# Substitutions in a minibinder against MarR

The target was the multiple antibiotic resistance protein MarR from Paracoccaceae, a member of a family of bacterial transcriptional regulators. Its site was mostly helical and rich in arginine, with acidic and hydrophobic residues interspersed.

Target sequence: MSSPPIPDESLGFLLTDATRAIRRRFEQRATELGLSSAQWRVLVHLLRRGPLSQARLAEFLEIEPISVSRLVDRMQEAGWVEREPDPNDRRVKRVVAKRKAHAAFENARQIADDLYEQALAGLPPGALDTLTDALRRIIINLSDSPEAQDDR

Starting minibinder, 93 residues: MSIVEEVFEELYERMLEEFEKNDGIVSKEEIVKVFNKLVREKDLEDEEVDKLLYYMMSLLDDFSDFNGGSGLVELEVFEYFFKKAMEDIRADQ

Predicted starting complex, target first:
Amino acid sequence: MSSPPIPDESLGFLLTDATRAIRRRFEQRATELGLSSAQWRVLVHLLRRGPLSQARLAEFLEIEPISVSRLVDRMQEAGWVEREPDPNDRRVKRVVAKRKAHAAFENARQIADDLYEQALAGLPPGALDTLTDALRRIIINLSDSPEAQDDR
Amino acid sequence: MSIVEEVFEELYERMLEEFEKNDGIVSKEEIVKVFNKLVREKDLEDEEVDKLLYYMMSLLDDFSDFNGGSGLVELEVFEYFFKKAMEDIRADQ
């Protein structure tokens, strides 16, 4: 595979690369919980949003419904999820995270804490505060809030 | 070379043709369409499909994070993150 030169250090690429590196390491560690990385992504949506139809999962994951069905089948076999009729429309099945999945999500918080400790290793004193302030300023500058614009 | 790596190599080649036809810009939907076609053609085991889906979802996240969700991907952006995905695929083998 051959590719043209890409600008090395634009802010957009750096922010995306940093997010990508954190996400990748987190998802690698999450397999320690007994899920494939793809299965973990399904679980995260269910835990954040509650029960979802497979069609809604496919929309969020941006993959085909048949691919979601395959992932959910394996997750159900392993005890992570179950399918149940939607109480408001019996023709619709929704995927529901089971107790095993909720317990794994709690363990994921410790993984996240450890990961950020690793990610920030080697930064000089005060660098994290400076970084945090800069990121918050970017968020404020691009916010629709009148208060943020007034605080400049 | 793993089947995951082979499928992604082929995805790259097909996507270069799509970018050429579209003046260097394609939609995320078109990338997903080509990917899905490749997966169907290969008749893969479930574990292999799970890995392919993971790397595709990760790549789609990269595009969305970079472009703010516009749904359009420029060739430069595609190649940058595709290279990262291939590095991950090779490292994970």
């Amino acid at each position: 595979m051959s590719s043209p030169p890409i600008p090395d250090e634009s802010l957009g690429f750096l922010l995306t690369d940093a997010t990508r590196a954190i996400r990748r390491r987190f998802e690698q560690r999450a397999t320690e919980l007994g899920l494939s990385s793809a299965q973990w992504r399904v679980l995260v949506h269910l835990l954040r949003r509650g029960p979802l139809s497979q069609a809604r999962l496919a929309e969020f994951l941006e993959i085909e419904p048949i691919s979601v069905s395959r992932l959910v089948d394996r997750m159900q076999e392993a005890g992570w999820v179950e399918r149940e009729p939607d109480p408001n429309d019996r023709r619709v099945k929704r995927v529901v995270a089971k107790r095993k999945a909720h317990a794994a999500f709690e363990n994921a918080r410790q993984i996240a804490d450890d990961l950020y400790e690793q990610a920030l290793a080697g930064l000089p004193p005060g660098a994290l505060d400076t970084l945090t302030d800069a990121l918050r300023r970017i968020i404020i500058n691009l916010s629709d809030s009148p208060e943020a614009q007034d605080d400049r | 070379m793993s089947i995951v790596e082979e499928v992604f190599e082929e995805l790259y080649e097909r996507m270069l043709e799509e970018f050429e036809k579209n003046d260097g810009i394609v939609s995320k939907e078109e990338i997903v369409k080509v990917f899905n076609k490749l997966v169907r053609e290969k008749d893969l085991e479930d574990e292999e499909v799970d890995k392919l889906l993971y790397y595709m979802m990760s790549l789609l996240d990269d595009f969305s994070d970079f472009n703010g969700g516009s749904g359009l991907v420029e060739l430069e952006v595609f190649e940058y993150f595709f290279k990262k995905a291939m590095e991950d695929i090779r490292a994970d083998q």

All structures and binding effects were computed from a model's view of the interface, not measured. Each step modified the best design so far, called the reference, and was compared with it. Substituted residues are always the binder's, and their contact partners are MarR's.

## Step 1: p.Val49Glu

Val49, in binder helix 3, rested against MarR Arg70. Glutamate strengthened predicted binding and entered the reference. It kept that packing and formed salt bridges with Arg70 and Arg74, suggesting that this basic patch favored a negative charge.

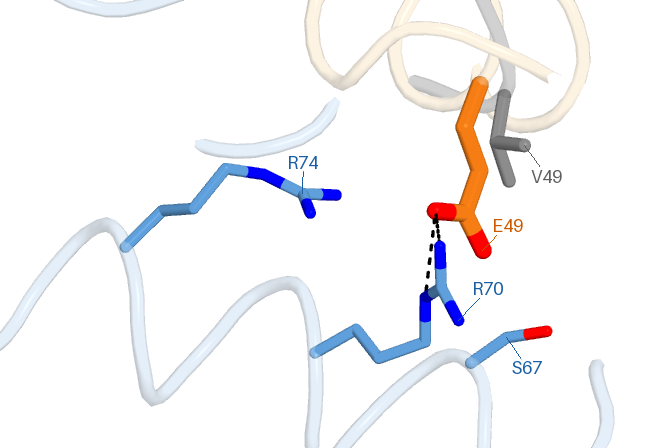
p.Val49Glu beside MarR Arg70 and Arg74, with the old side chain gray, the new orange and target residues blue. Only one of the repeated predictions is pictured each time, with dashes for its possible hydrogen bonds; the text counts only contacts that most of the models share.

## Step 2: p.Asp50Ala/p.Asp62Asn

In helix 3, Asp50 engaged MarR Ser36, Gln39 and Arg74, while Asp62 paired with Arg20 and Arg23. Predicted binding became far weaker. The complex could not be modelled reliably, so blaming the lost charges remains a guess.

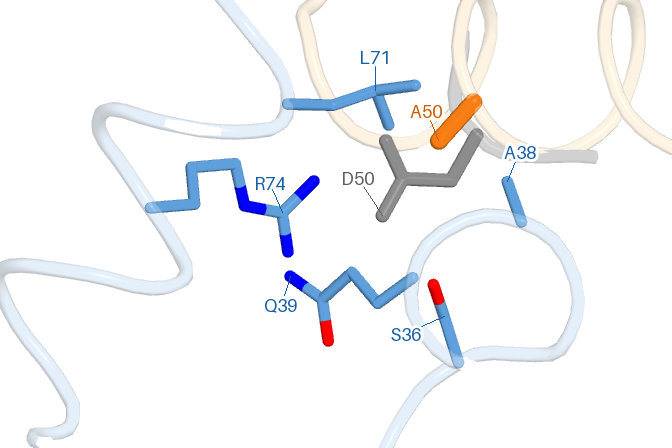
p.Asp50Ala near MarR Ser36, Gln39 and Arg74.

## Step 3: p.Asp46Leu/p.Phe81Lys

Asp46 in helix 3 formed a salt bridge with MarR Arg74; Phe81 in helix 4 touched Phe13 and Thr16. Together, the substitutions greatly weakened predicted binding. Leu46 retained only packing, while Lys81 bonded to Thr16 and Asp17. Either the lost bridge or a charge beside Phe13 could have been responsible.

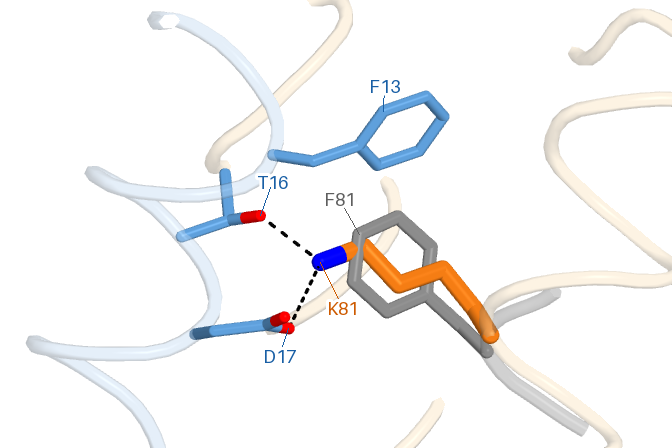
p.Phe81Lys near MarR Phe13, Thr16 and Asp17.

## Step 4: p.Asp50Gln/p.Tyr54Asn

Asp50 paired with MarR Arg74. One turn along, Tyr54 hydrogen-bonded to Glu27 and lay against it, Ser37 and Ala38. Predicted binding fell sharply. Gln50 touched Leu71 and Arg74 without a salt bridge, and Asn54 bonded only to the Ala38 backbone. Losing the charge, the ring or both probably mattered.

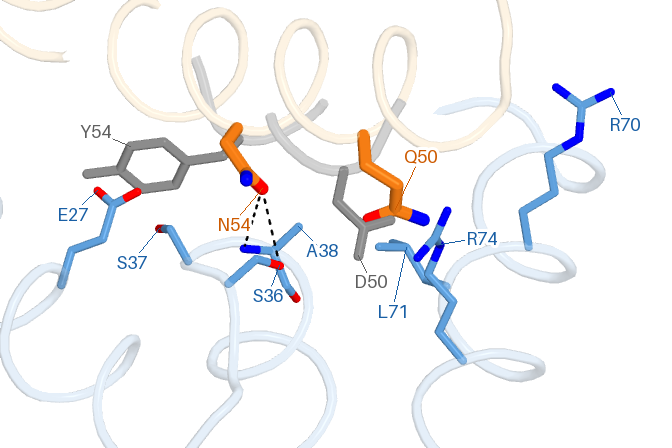
p.Asp50Gln/p.Tyr54Asn with MarR Glu27, Ala38 and Arg74.

## Step 5: p.Tyr54Gln/p.Asp88Glu

Tyr54 reached MarR Glu27, and Asp88 in helix 4 bridged Arg20 and Arg24. The pair gave much weaker predicted binding. Glu88 preserved its bridges, whereas Gln54 touched only Ser37, making the missing tyrosine the likelier cause.

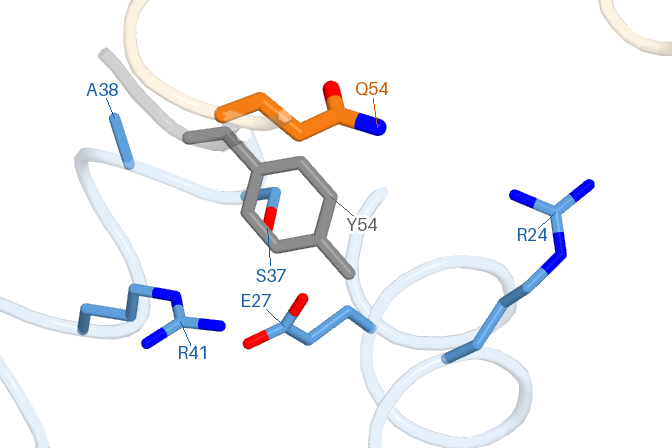
p.Tyr54Gln near MarR Glu27, Ser37 and Ala38.

## Step 6: p.Tyr54Ile/p.Tyr80Phe

Both tyrosines hydrogen-bonded to MarR acids: Tyr54 to Glu27, and Tyr80, in helix 4, to Asp17. Binding was predicted to be far weaker. Ile54 still met Ser37 and Ala38, and Phe80 met Phe13, but neither could hydrogen-bond. Hydrophobic contact alone apparently fell short.

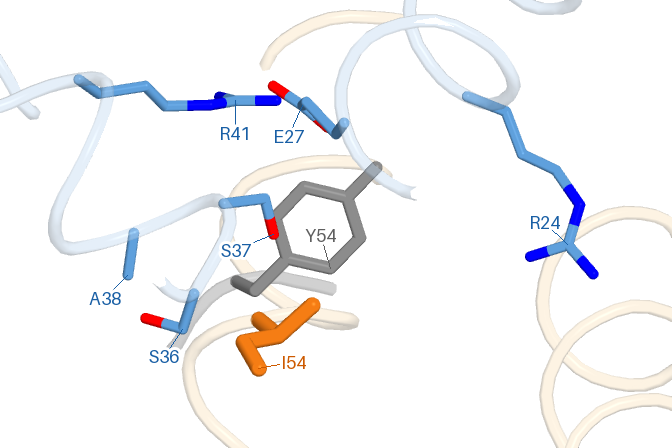
p.Tyr54Ile beside MarR Glu27, Ser37 and Ala38.

## Step 7: p.Tyr54His/p.Asp61Trp

Along helix 3, Tyr54 bonded to MarR Glu27, and Asp61 paired with Arg23 and Arg41. A large loss in predicted binding followed. His54 touched Glu27 without the hydrogen bond, and Trp61 replaced salt bridges with packing. Either loss might explain the result.

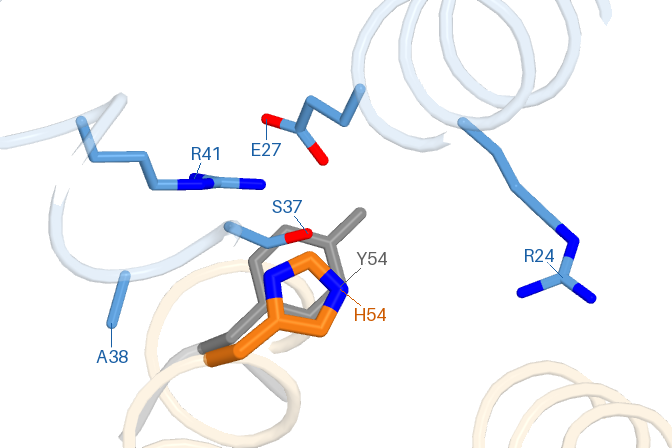
p.Tyr54His with MarR Glu27 and Ser37.

## Step 8: p.Tyr54Phe

This substitution removed only the hydroxyl through which Tyr54 bonded to MarR Glu27. Predicted binding weakened. The ring still lay against Glu27, Ser37 and Ala38, which suggests that the hydrogen bond itself contributed.

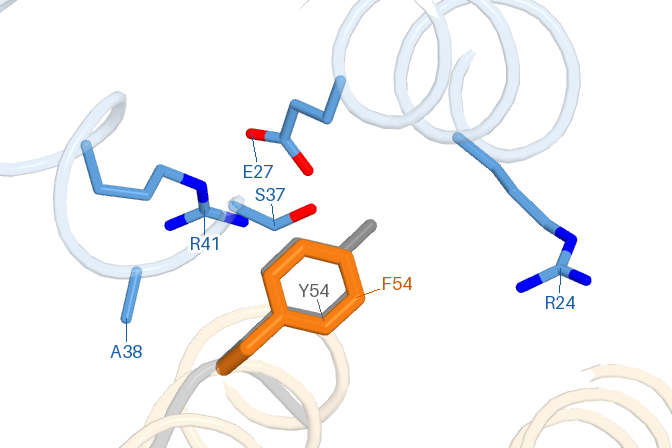
p.Tyr54Phe near MarR Glu27, Ser37 and Ala38.

## Step 9: p.Lys28His/p.Tyr54Thr

Lys28 in helix 2 formed a salt bridge with MarR Glu62, while Tyr54 engaged Glu27. The variant had weaker predicted binding. His28 hydrogen-bonded to Glu62; Thr54 reached Ser37 and the Ala38 backbone but not Glu27. These contacts seemingly compensated only in part.

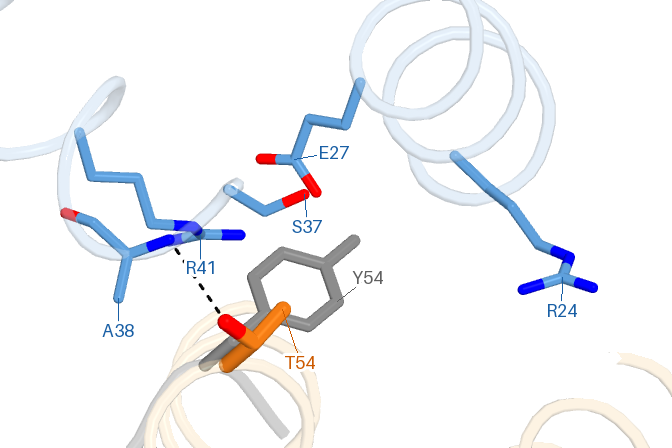
p.Tyr54Thr beside MarR Glu27, Ser37 and Ala38.

## Step 10: p.Phe81Ser

Phe81 leaned on MarR Phe13 and Thr16. With serine, predicted binding was essentially unchanged, and the reference stayed. Ser81 made no lasting contact, so the phenyl ring had probably contributed little.

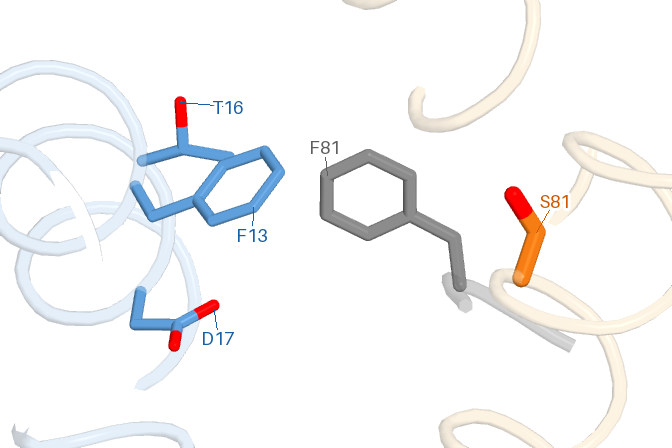
p.Phe81Ser with MarR Phe13, Thr16 and Asp17.

## Step 11: p.Val32Ala/p.Asp65Asn

Val32 in helix 2 grazed MarR Glu62, and Asp65 in helix 3 paired with Arg23. Predicted binding held about level, and neither substitution was kept. Ala32 remained peripheral, while Asn65 only brushed Thr16, Thr19 and Arg23. The bridge seemed dispensable, perhaps because binder Asp61 and Asp62 also engaged Arg23.

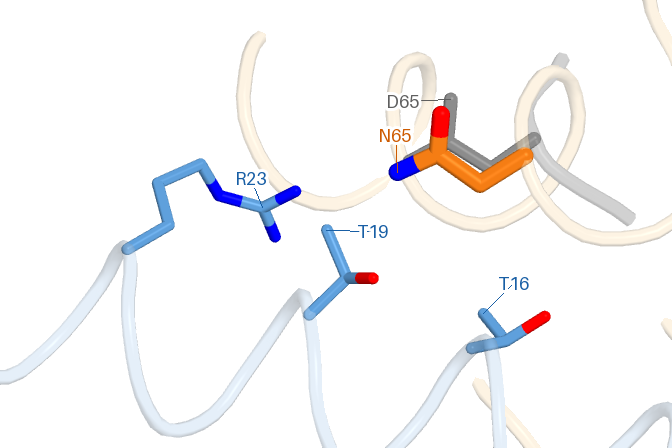
p.Asp65Asn near MarR Thr16, Thr19 and Arg23.

## Step 12: p.Tyr54Arg/p.Met57Gln

Tyr54 bonded to MarR Glu27, and nearby Met57 nestled against Ala38, Arg41 and Leu61. Predicted binding dropped steeply. Arg54 bonded to Ser37 but approached the like charge of Arg24, while Gln57 bonded to the Leu61 backbone. Repulsion and lost hydrophobic packing were both plausible causes.

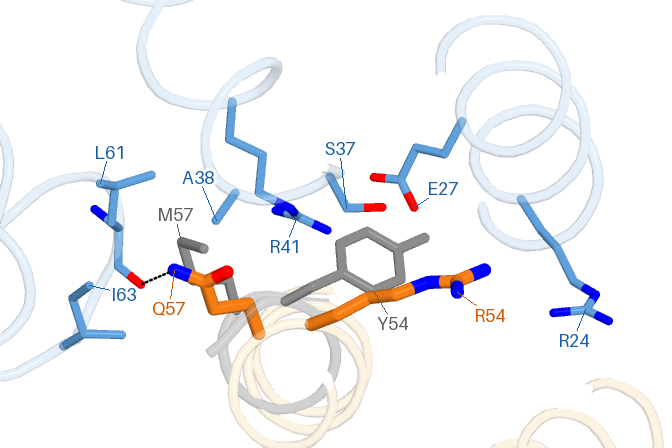
p.Tyr54Arg/p.Met57Gln with MarR Arg24, Glu27, Arg41 and Leu61.

## Step 13: p.Phe66Tyr

Phe66, in a binder loop, covered MarR Gly12 and Phe13. Tyrosine made no appreciable difference to predicted binding and was not adopted. It kept the same contacts, its hydroxyl apparently finding no partner.

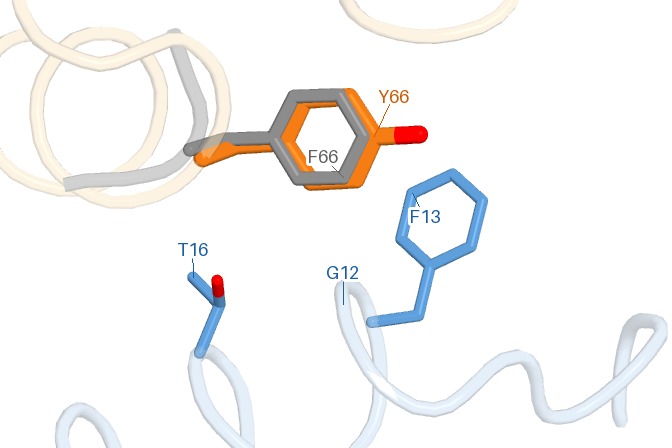
p.Phe66Tyr beside MarR Gly12 and Phe13.

## Step 14: p.Lys51Ala/p.Phe81Tyr

Lys51 in helix 3 had no persistent partner; Phe81 touched MarR Phe13 and Thr16. Predicted binding grew stronger, and both substitutions joined the reference. Tyr81 kept that packing, extended it to Asp17 and Arg20, and hydrogen-bonded to Asp17 and the Phe13 backbone. These additions offer a likely explanation, although Ala51, which made no lasting contact, could have helped indirectly.

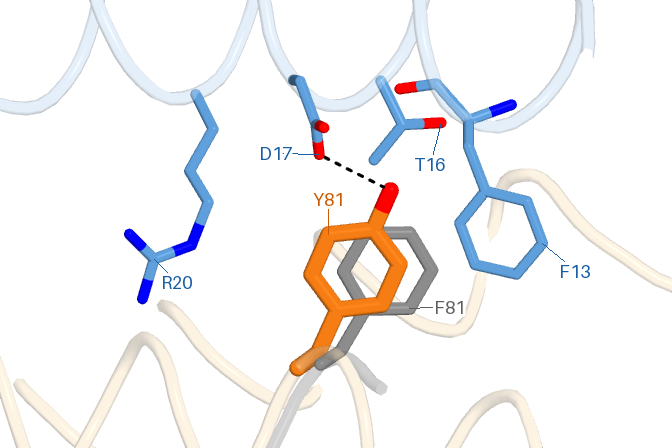
p.Phe81Tyr with MarR Phe13, Thr16, Asp17 and Arg20.

## Step 15: p.Glu49Ile

Glu49 bridged MarR Arg70 and Arg74. Isoleucine left predicted binding much weaker. It only skimmed Arg70, and binder Asp50 lost its bonds to Ser36 and Gln39. As in step 1, an acid seemed to suit this position better than a branched hydrophobic side chain.

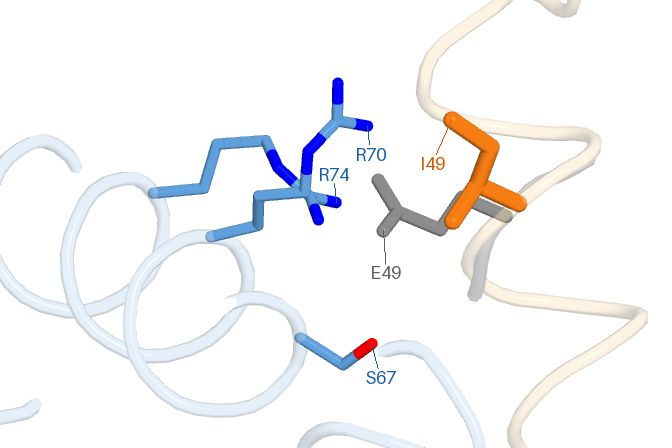
p.Glu49Ile near MarR Arg70 and Arg74.

## Step 16: p.Met56Gln/p.Glu76Tyr

Met56 in helix 3 lacked a stable partner, and Glu76 in helix 4 scarcely reached MarR Pro7. Stronger predicted binding made this pair part of the reference. Gln56 hydrogen-bonded to the Glu62 backbone, while Tyr76 settled against Pro5 and Phe13. Either or both may have helped by extending the interface.

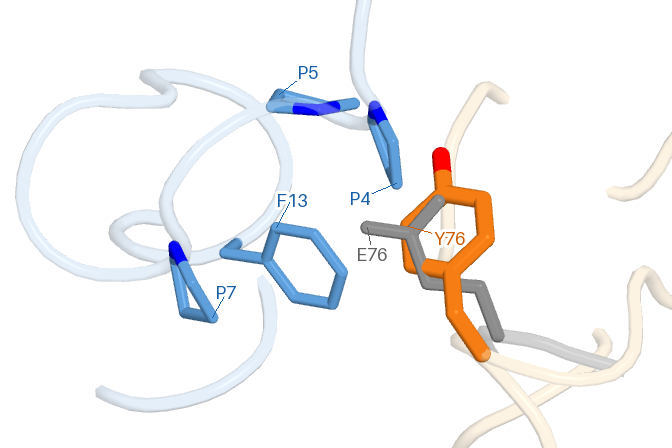
p.Glu76Tyr beside MarR Pro5, Pro7 and Phe13.

## Step 17: p.Phe8Trp/p.Asp65Asn

Phe8 in helix 1 made no regular contact, whereas Asp65 touched MarR Thr16 and paired with Arg23. Predicted binding was weaker. Trp8 gained no partner, Asn65 lost the bridge, and binder Glu49 lost its bridge to Arg74. Asn65 had been tolerated in step 11, so Trp8 or the changed reference may have mattered; the contacts do not settle which.

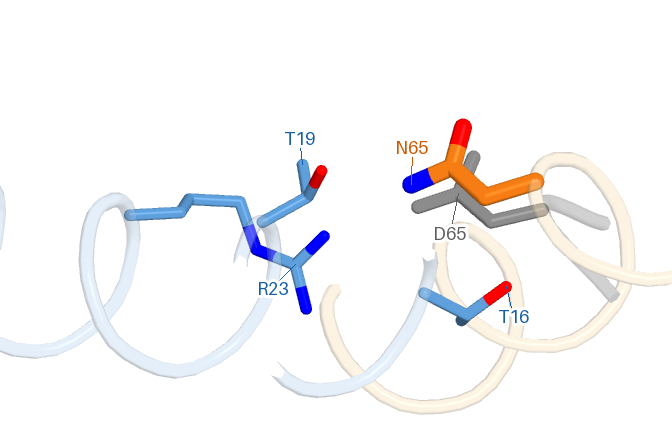
p.Asp65Asn with MarR Thr16, Thr19 and Arg23.

## Step 18: p.Ser58Trp

Ser58, in helix 3, lightly touched MarR Arg23 and Arg41. Tryptophan weakened predicted binding severely. It pressed against Arg20, Arg23 and Arg24 and bonded to Glu27, but binder Glu49 and Asp50 lost bonds to Arg74 and Gln39, respectively. Its bulk may have shifted the helix.

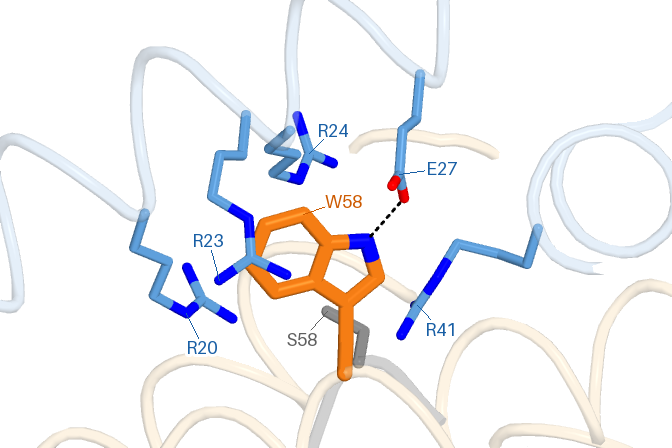
p.Ser58Trp among MarR Arg20, Arg23, Arg24 and Glu27.

## The resulting design

The best design carried p.Val49Glu/p.Lys51Ala/p.Met56Gln/p.Glu76Tyr/p.Phe81Tyr. Its predicted binding was far stronger than the starting design's, and its interface was modelled with confidence.

Final sequence: MSIVEEVFEELYERMLEEFEKNDGIVSKEEIVKVFNKLVREKDLEDEEEDALLYYQMSLLDDFSDFNGGSGLVELYVFEYYFKKAMEDIRADQ

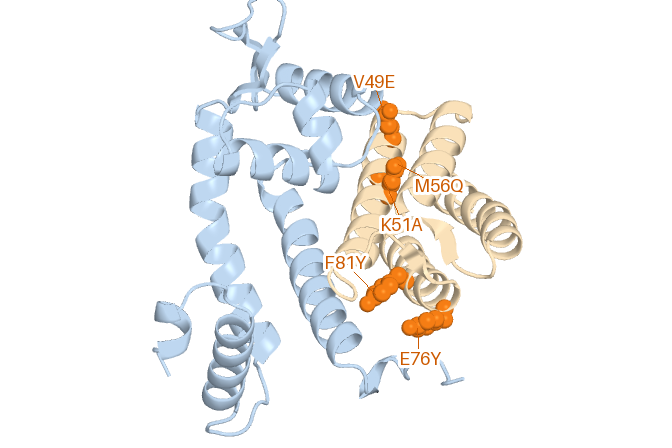
The final complex, with MarR pale blue, the binder pale orange and substituted side chains as orange spheres.

## What MarR wants from a binder

The predictions favored an acidic helix 3 facing MarR's arginines. The evidence was clearest for binder Glu49. Asp46, Asp50, Asp61 and Asp62 also formed salt bridges, but were replaced only alongside other substitutions. Between these acidic clusters, binder Leu53 and Met57 supplied hydrophobic packing.

They also favored tyrosine where a ring could pack while its hydroxyl reached a target acid: Tyr54 at MarR Glu27 and, less certainly, Tyr80 and Tyr81 at MarR Asp17. A polar amide at binder position 56 and an aromatic ring at 76 were beneficial together, while position 66 accepted phenylalanine or tyrosine.

The predictions argued against branched hydrophobic residues at binder position 49, replacing Tyr54, stripping charge from the acidic clusters, and placing a bulky ring at 58, even though that ring added contacts.